# Substitutions in a minibinder against a bacterial nuclear transport factor 2 family protein

The starting design is an 80-residue minibinder with two helices and a short C-terminal loop, set against a bacterial nuclear transport factor 2 family protein. All structures and effects on binding described here are a model's predictions, not measurements.

Target sequence: MSNAPTEIANLLYTYARLVDSGDYAGIGRLFAHARLTAEHSDMDVRGEADIAAHYGRTTRLYPDTRTPKTKHVMTNTIIEVDEDAGTATCNAYYTVFQATEALPLQPIITGRYEDRFERVDGRWRYTEKKFFVDQLGDLSQHLLPAAALGDD

Starting binder sequence: GLSDKEVEEKLERLEKYFEKFDRQVRKLRREYKRKLRKTSSEEDRKELKEEYNRKLRKKVKETHEETKDITEEVPGYLPF

The two are predicted to dock like this:
């Protein structure tokens, strides 16, 4: 018997590991059947390639590590599973920490996810990740791809 | 709400600020490397690193202040 809450939590944690490793193709695959939405905008990004591209055009990858130099920390997770319907939700807090040459280790943003899932052929998958932004720190080292950081 | 075009325009504005920041950091890094070549003691090299870090942090704060109004408008379009 599968443990649906554990499988769903692992999907959330898989997202954190993919984004912190700069694996945006993997994020596209994780959300291949999902949409990315947001509380305060008309954002509705769908499709494996378009989702991967969305991360690539909005977040900075540092050339030395090929990562954004972040750590996503998820907390206060509440998972609800409807086994009969084969659907689930996961509401969580997130805090993103970053440390770069220019930025001492610090939280750069806090917010919430309201995520939705479905079970297909015995396996859980994302159907939606809804982003909420609560508190802003210094995002200057995380946002937007730049030309390669020099020739190093 | 913001249209896709409006979001793209705001992202383009942010990119210009970060390109400016990158140019400024490259200039600071070149100056730091040049001074290091002329330094013979570990104590002096430590002082140069602290000066470089201080200047770098100042550029980060300046970029943050220059861009935060834009980033407050687009966080709903950014995947965190």

The binder's helices lie along the target's loops around Ala102 and Leu143, and binder Glu8, Asp22 and Arg29 form salt bridges. The C-terminal loop reaches into a pocket, where binder Phe80 sits among target Tyr94, Ile109, Val133, Leu139, His142 and Leu143. Its backbone hydrogen-bonds to target Tyr15, His72 and Tyr113.

Each step is compared with the parent sequence, the best design up to that point.

## Step 1: Leu11→Met, Arg57→Phe and Tyr77→Val

Together, Leu11→Met, Arg57→Phe and Tyr77→Val are inferior by the score and are dropped. In the parent sequence, binder Leu11 grazes the target from helix 1, Arg57 in helix 2 rests on target Pro104, and loop residue Tyr77 meets target Ser41 and His54. The variant cannot be placed reliably, so its contacts are unknown and no single substitution can be blamed.

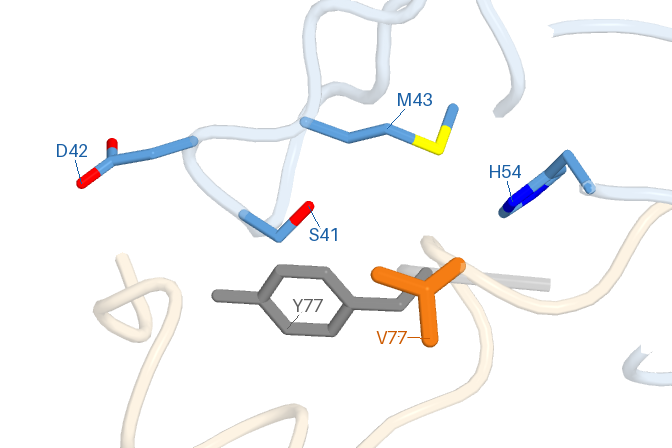
Binder Tyr77→Val is shown with target Ser41, Asp42, Met43 and His54, with the old side chain gray, the new one orange and target residues blue. In every panel, a dashed line is a polar contact in that particular model; the text goes by what most predictions agree on, which may be fewer bonds.

## Step 2: Leu56→Ala

Leu56→Ala is about level with the parent sequence by the score and is not kept. The leucine, in helix 2, lies against target Glu101 and Ala102, whereas alanine reaches only Ala102. In this background, the lost contact appears to cost little.

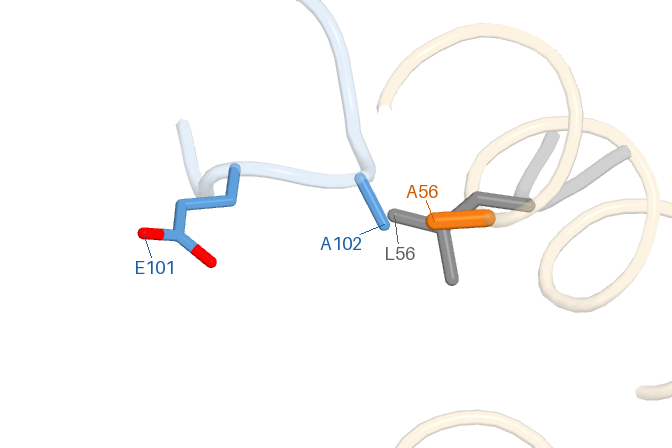
Binder Leu56→Ala is shown with target Glu101 and Ala102.

## Step 3: Gly76→Asp

Gly76→Asp is far superior by the score and enters the parent sequence. The glycine, in the C-terminal loop, offers only a backbone hydrogen bond to target Ser41. Aspartate keeps that bond and also rests against target His40. Elsewhere, binder Phe18 gains contact with target Arg60, and binder Phe80 loses target Val133. A short acidic side chain plausibly suits the histidine, and replacing glycine may also restrain the loop.

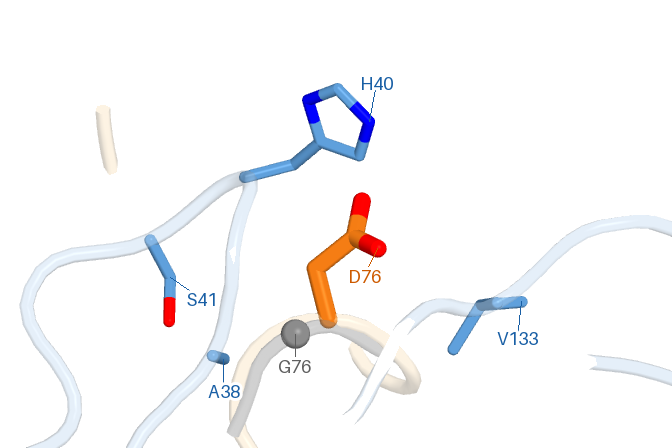
Binder Gly76→Asp is shown with target Ala38, His40, Ser41 and Val133.

## Step 4: Arg26→Ala

The score is essentially unchanged by Arg26→Ala, and arginine stays. From helix 1 it only brushes target Asp151, and alanine has no lasting contact. Opposite charges that meet so loosely, near the end of the target chain, probably contribute little.

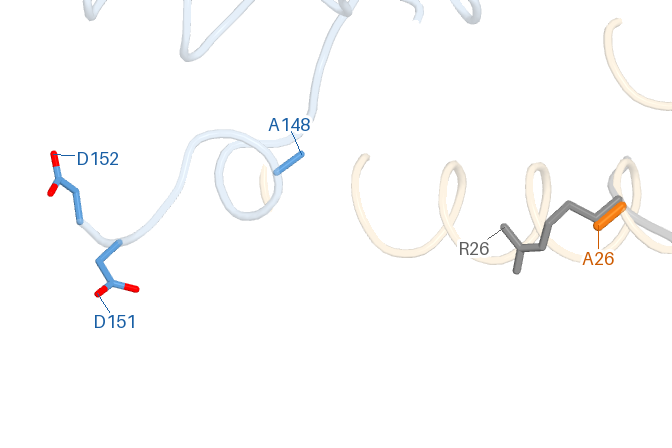
Binder Arg26→Ala is shown with target Ala148, Asp151 and Asp152.

## Step 5: Val60→Thr

With Val60→Thr, the design is comparable by the score, so valine remains. Both side chains sit between helix 2 and target Ala102 and Gln141, and threonine adds a hydrogen bond to the Ala102 backbone. Their similar size and branching may explain the tolerance. The new bond brings no evident gain, perhaps because it must replace bonds to water.

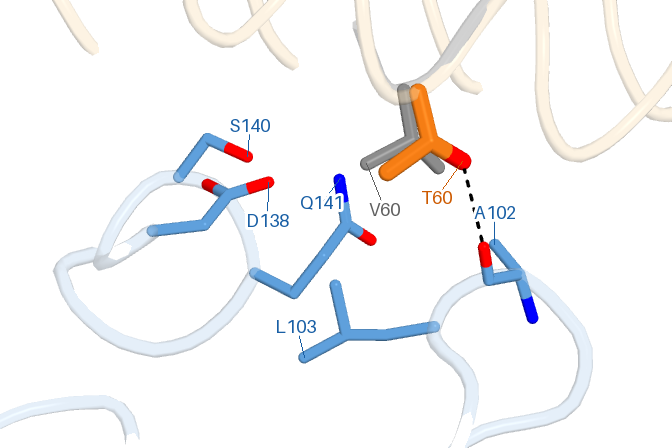
Binder Val60→Thr is shown with target Ala102, Leu103, Asp138, Ser140 and Gln141.

## Step 6: Asp22→Arg

Asp22→Arg proves inferior by the score and is set aside. The aspartate in helix 1 forms a salt bridge with target Arg60, while arginine pairs with target Asp151 instead. The bridges are evidently not equivalent. The new partner lies at the presumably mobile end of the target, and Arg60 loses a nearby counter-charge.

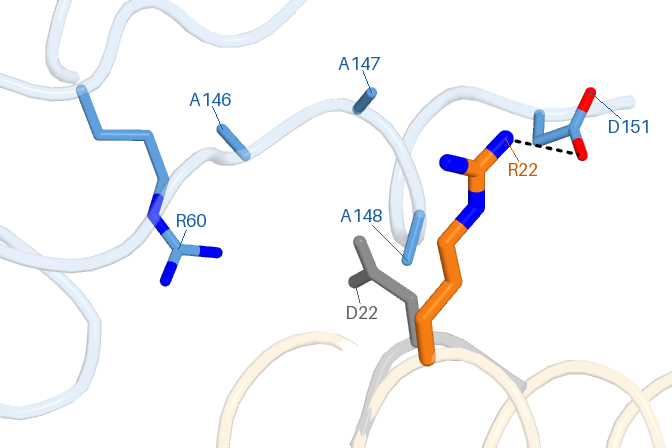
Binder Asp22→Arg is shown with target Arg60, Ala146, Ala147, Ala148 and Asp151.

## Step 7: Glu72→Tyr

By the score, Glu72→Tyr is far inferior, and glutamate is retained. Both residues lean on target Leu136 from helix 2, and tyrosine adds a hydrogen bond to the backbone of target Gly137. Binder Pro79 gains target Thr58, while binder Phe18 loses target Arg60. These small shifts do not explain so large a decline.

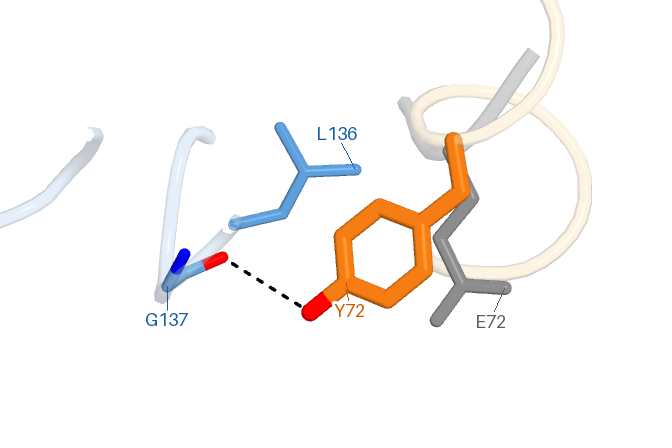
Binder Glu72→Tyr is shown with target Leu136 and Gly137.

## Step 8: Val60→Leu

Val60→Leu yields a design far inferior by the score, which is discarded. Valine fits against target Ala102 and Gln141, but with leucine the model finds no dependable arrangement of the complex. Since threonine is tolerated here, the likely difficulty is leucine's greater length or different branching.

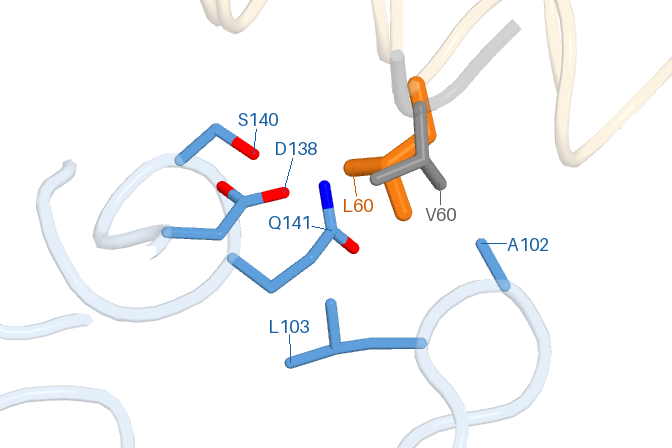
Binder Val60→Leu is shown with target Ala102, Leu103, Asp138, Ser140 and Gln141.

## Step 9: Gly1→His, Phe18→Leu and Glu19→Leu

The combination of Gly1→His, Phe18→Leu and Glu19→Leu is superior by the score, and all three are carried forward. Unlike glycine, the N-terminal histidine engages target His40, lying against it and hydrogen-bonding to its backbone. In helix 1, Phe18 touches target Arg60 and Leu144, whereas Leu18 meets target Ser140, Leu144 and Pro145. Leu19 skims target Ala147 and Ala148, where glutamate has no stable partner, and binder Leu11 settles against target Leu144.

The leucines may suit this largely nonpolar loop, but their contribution cannot be separated from the histidine's.

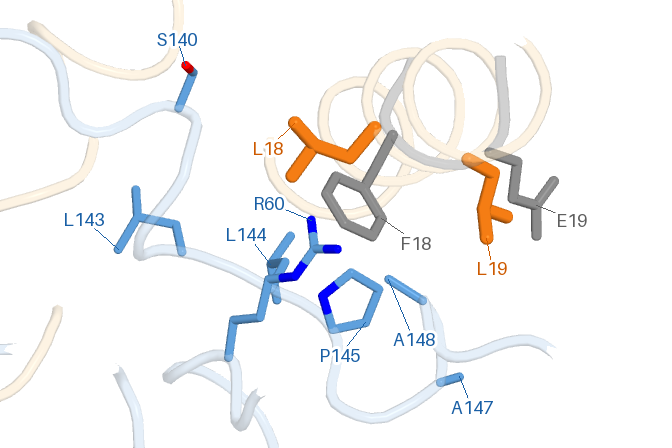
Binder Phe18→Leu and Glu19→Leu are shown with target Arg60, Ser140, Leu143, Leu144, Pro145, Ala147 and Ala148.

## Step 10: Thr71→Ile

Thr71→Ile is superior by the score and joins the parent sequence. Threonine, late in helix 2, touches target Leu139, while isoleucine spans both Leu139 and Leu143. Binder Phe80 regains target Val133 but gives up Leu143, and binder Pro75 loses target Leu139. Exchanging a hydroxyl for a larger hydrocarbon group probably gives a better match to the two leucines.

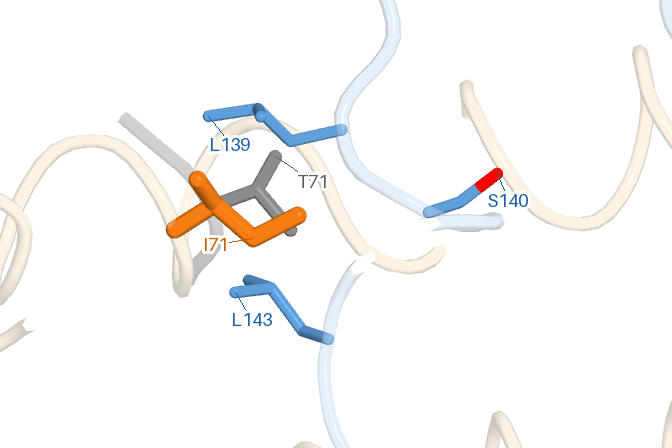
Binder Thr71→Ile is shown with target Leu139, Ser140 and Leu143.

## Step 11: Thr67→Gly

After Thr67→Gly, the design is far inferior by the score, and threonine is kept. It only grazes target Ser140, and glycine makes no persistent contact. One helical turn away, binder Ile71 trades target Leu143 for Ser140, while binder Phe80 loses target Val133. Glycine favors helices poorly, so it may loosen the part of helix 2 that positions these residues.

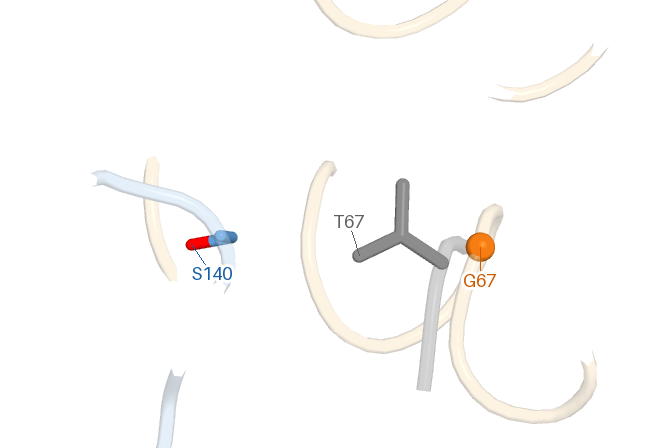
Binder Thr67→Gly is shown with target Ser140.

## Step 12: Leu18→Ile, Leu56→Ile and Phe80→Tyr

Leu18→Ile, Leu56→Ile and Phe80→Tyr are jointly far inferior by the score, and none is adopted. Binder Ile18 keeps target Ser140 but loses Leu143, Leu144 and Pro145, and binder Ile56 loses target Glu101. Binder Tyr80 retains the backbone hydrogen bonds and most pocket contacts, though not target His142. Binder Asp76 also loses its bond to target Ser41. Poorer helix packing or a hydroxyl in a largely nonpolar pocket could be responsible, but neither is tested alone.

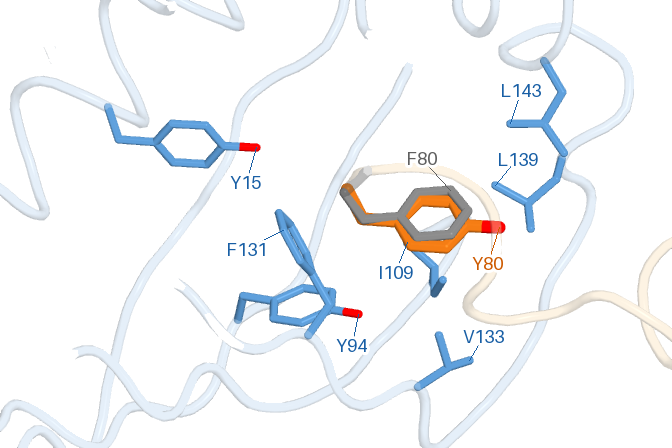
Binder Phe80→Tyr is shown with target Tyr15, Tyr94, Ile109, Phe131, Val133, Leu139 and Leu143.

## Step 13: Leu78→Met

Leu78→Met is rejected as far inferior by the score. The leucine, in the C-terminal loop, spans target Thr58 and Leu143, but methionine retains only Leu143. Nearby, binder Asp76 exchanges its hydrogen bond to target Ser41 for one to the target His40 backbone. Both side chains are hydrophobic, so leucine's branched shape may be what seats the loop.

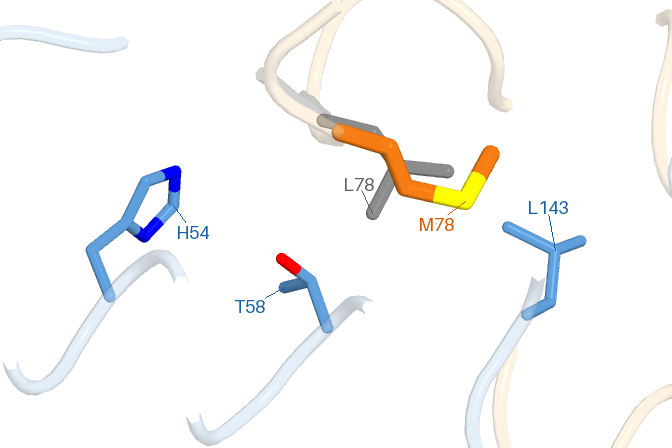
Binder Leu78→Met is shown with target His54, Thr58 and Leu143.

## Step 14: Leu19→Gln, Leu56→Ile and Asp76→Glu

A variant carrying Leu19→Gln, Leu56→Ile and Asp76→Glu is far inferior by the score and goes no further. Binder Gln19 loses the leucine's slight contact with target Pro145, and binder Ile56 again misses target Glu101. Binder Glu76 merely skirts target His40 and its neighbors, without the bond to Ser41, and binder Pro79 loses target Phe131. The longer acid may fit the loop poorly, although the other substitutions could account for the decline.

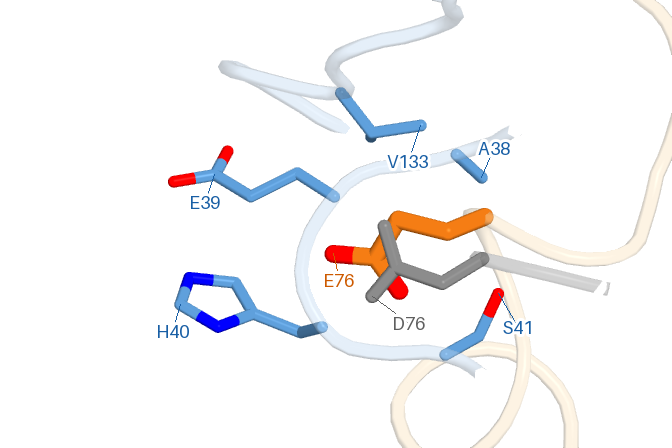
Binder Asp76→Glu is shown with target Ala38, Glu39, His40, Ser41 and Val133.

## Step 15: Leu56→Ala

In the present parent sequence, Leu56→Ala is far inferior by the score, so leucine stays. As in step 2, alanine keeps target Ala102 and loses Glu101. This time binder Arg57 gains target Ala102, and binder Arg26 loses target Asp152. These contacts do not clearly explain why a previously neutral substitution is now costly. Its effect appears to depend on the rest of the sequence.

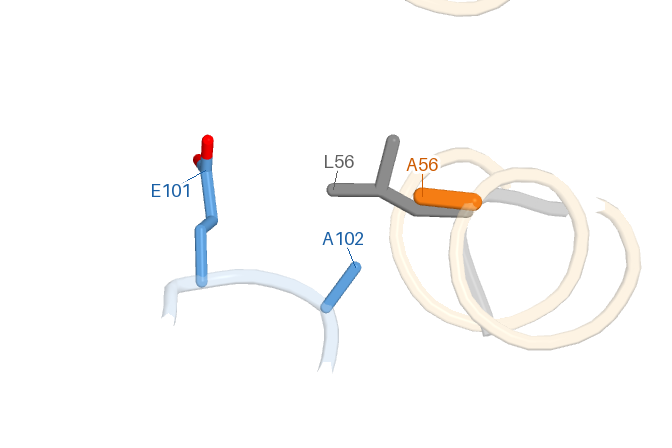
Binder Leu56→Ala is shown with target Glu101 and Ala102.

## Step 16: Pro75→Lys

The score rates Pro75→Lys superior, and it is carried forward. At the end of helix 2, both residues rest on target Val133. Binder Tyr77 recovers a backbone hydrogen bond to target His54, while binder Glu72 loses target Leu136 and binder Arg26 loses target Asp152. Lysine forms no salt bridge, so the benefit may come from removing proline's backbone constraint and letting the adjacent loop settle.

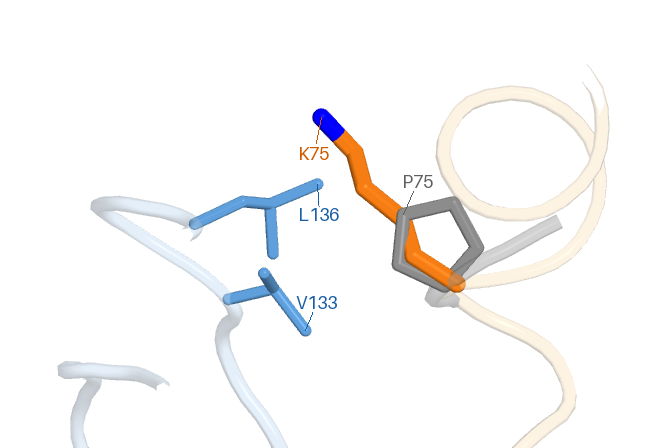
Binder Pro75→Lys is shown with target Val133 and Leu136.

## Step 17: Val60→Tyr, Ile71→Leu and Tyr77→Ser

Applied together, Val60→Tyr, Ile71→Leu and Tyr77→Ser are far inferior by the score, and the parent sequence stands. Binder Tyr60 keeps target Ala102, loses Gln141, and reaches Leu103 and Asp138, hydrogen-bonding to the latter. Binder Leu71 preserves the contacts with target Leu139 and Leu143. Binder Ser77 has only a glancing contact with target Ser41 and loses the bond to His54. Excess bulk at position 60 would agree with step 8, but a loosened loop is also plausible.

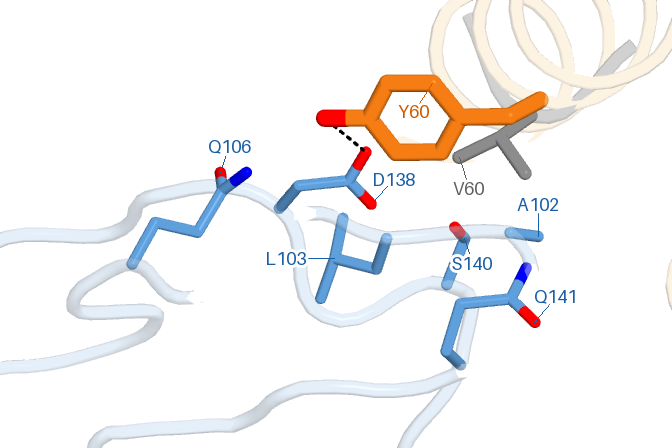
Binder Val60→Tyr is shown with target Ala102, Leu103, Gln106, Asp138, Ser140 and Gln141.

## The final design

The best design is that of step 16, which carries Gly1→His, Phe18→Leu, Glu19→Leu, Thr71→Ile, Pro75→Lys and Gly76→Asp. It is far superior to the starting design by the score, and its interface is predicted with confidence.

Final binder sequence: HLSDKEVEEKLERLEKYLLKFDRQVRKLRREYKRKLRKTSSEEDRKELKEEYNRKLRKKVKETHEETKDIIEEVKDYLPF

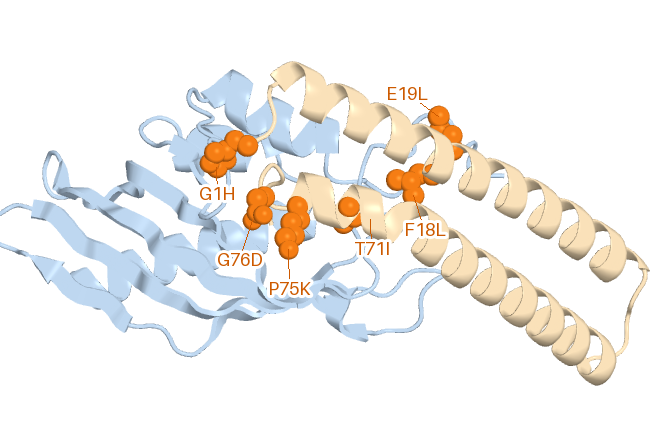
The final complex is shown with the target pale blue, the binder pale orange and the side chains that differ from the start as orange spheres.

## What the predictions favor

The predictions favor a C-terminal loop seated in the target's pocket. Binder Phe80 supplies a nonpolar ring and backbone hydrogen bonds, while Pro79 lies against target His54, Tyr55 and Phe131. Leucine is preferred to methionine at binder position 78, aspartate to glycine at 76 beside target His40, and lysine to proline at 75. Binder Tyr77 and Phe80 are replaced only in combinations, so their individual requirements are less certain.

Along the helices, the predictions favor aliphatic side chains against target Leu139, Leu143 and Leu144, supplied by binder Ile71, Leu11 and Leu14, with Leu18 alongside. Facing target Ala102, binder position 60 suits a small branched residue, valine or threonine, and position 56 is best left as leucine. Binder Asp22 is favored as the acidic partner of target Arg60.

The changes to avoid are bulk at binder position 60, glycine at 67, tyrosine at 72 and charge reversal at 22. An added hydrogen bond does not by itself improve predicted binding, and a substitution tolerated in one background may be costly in another.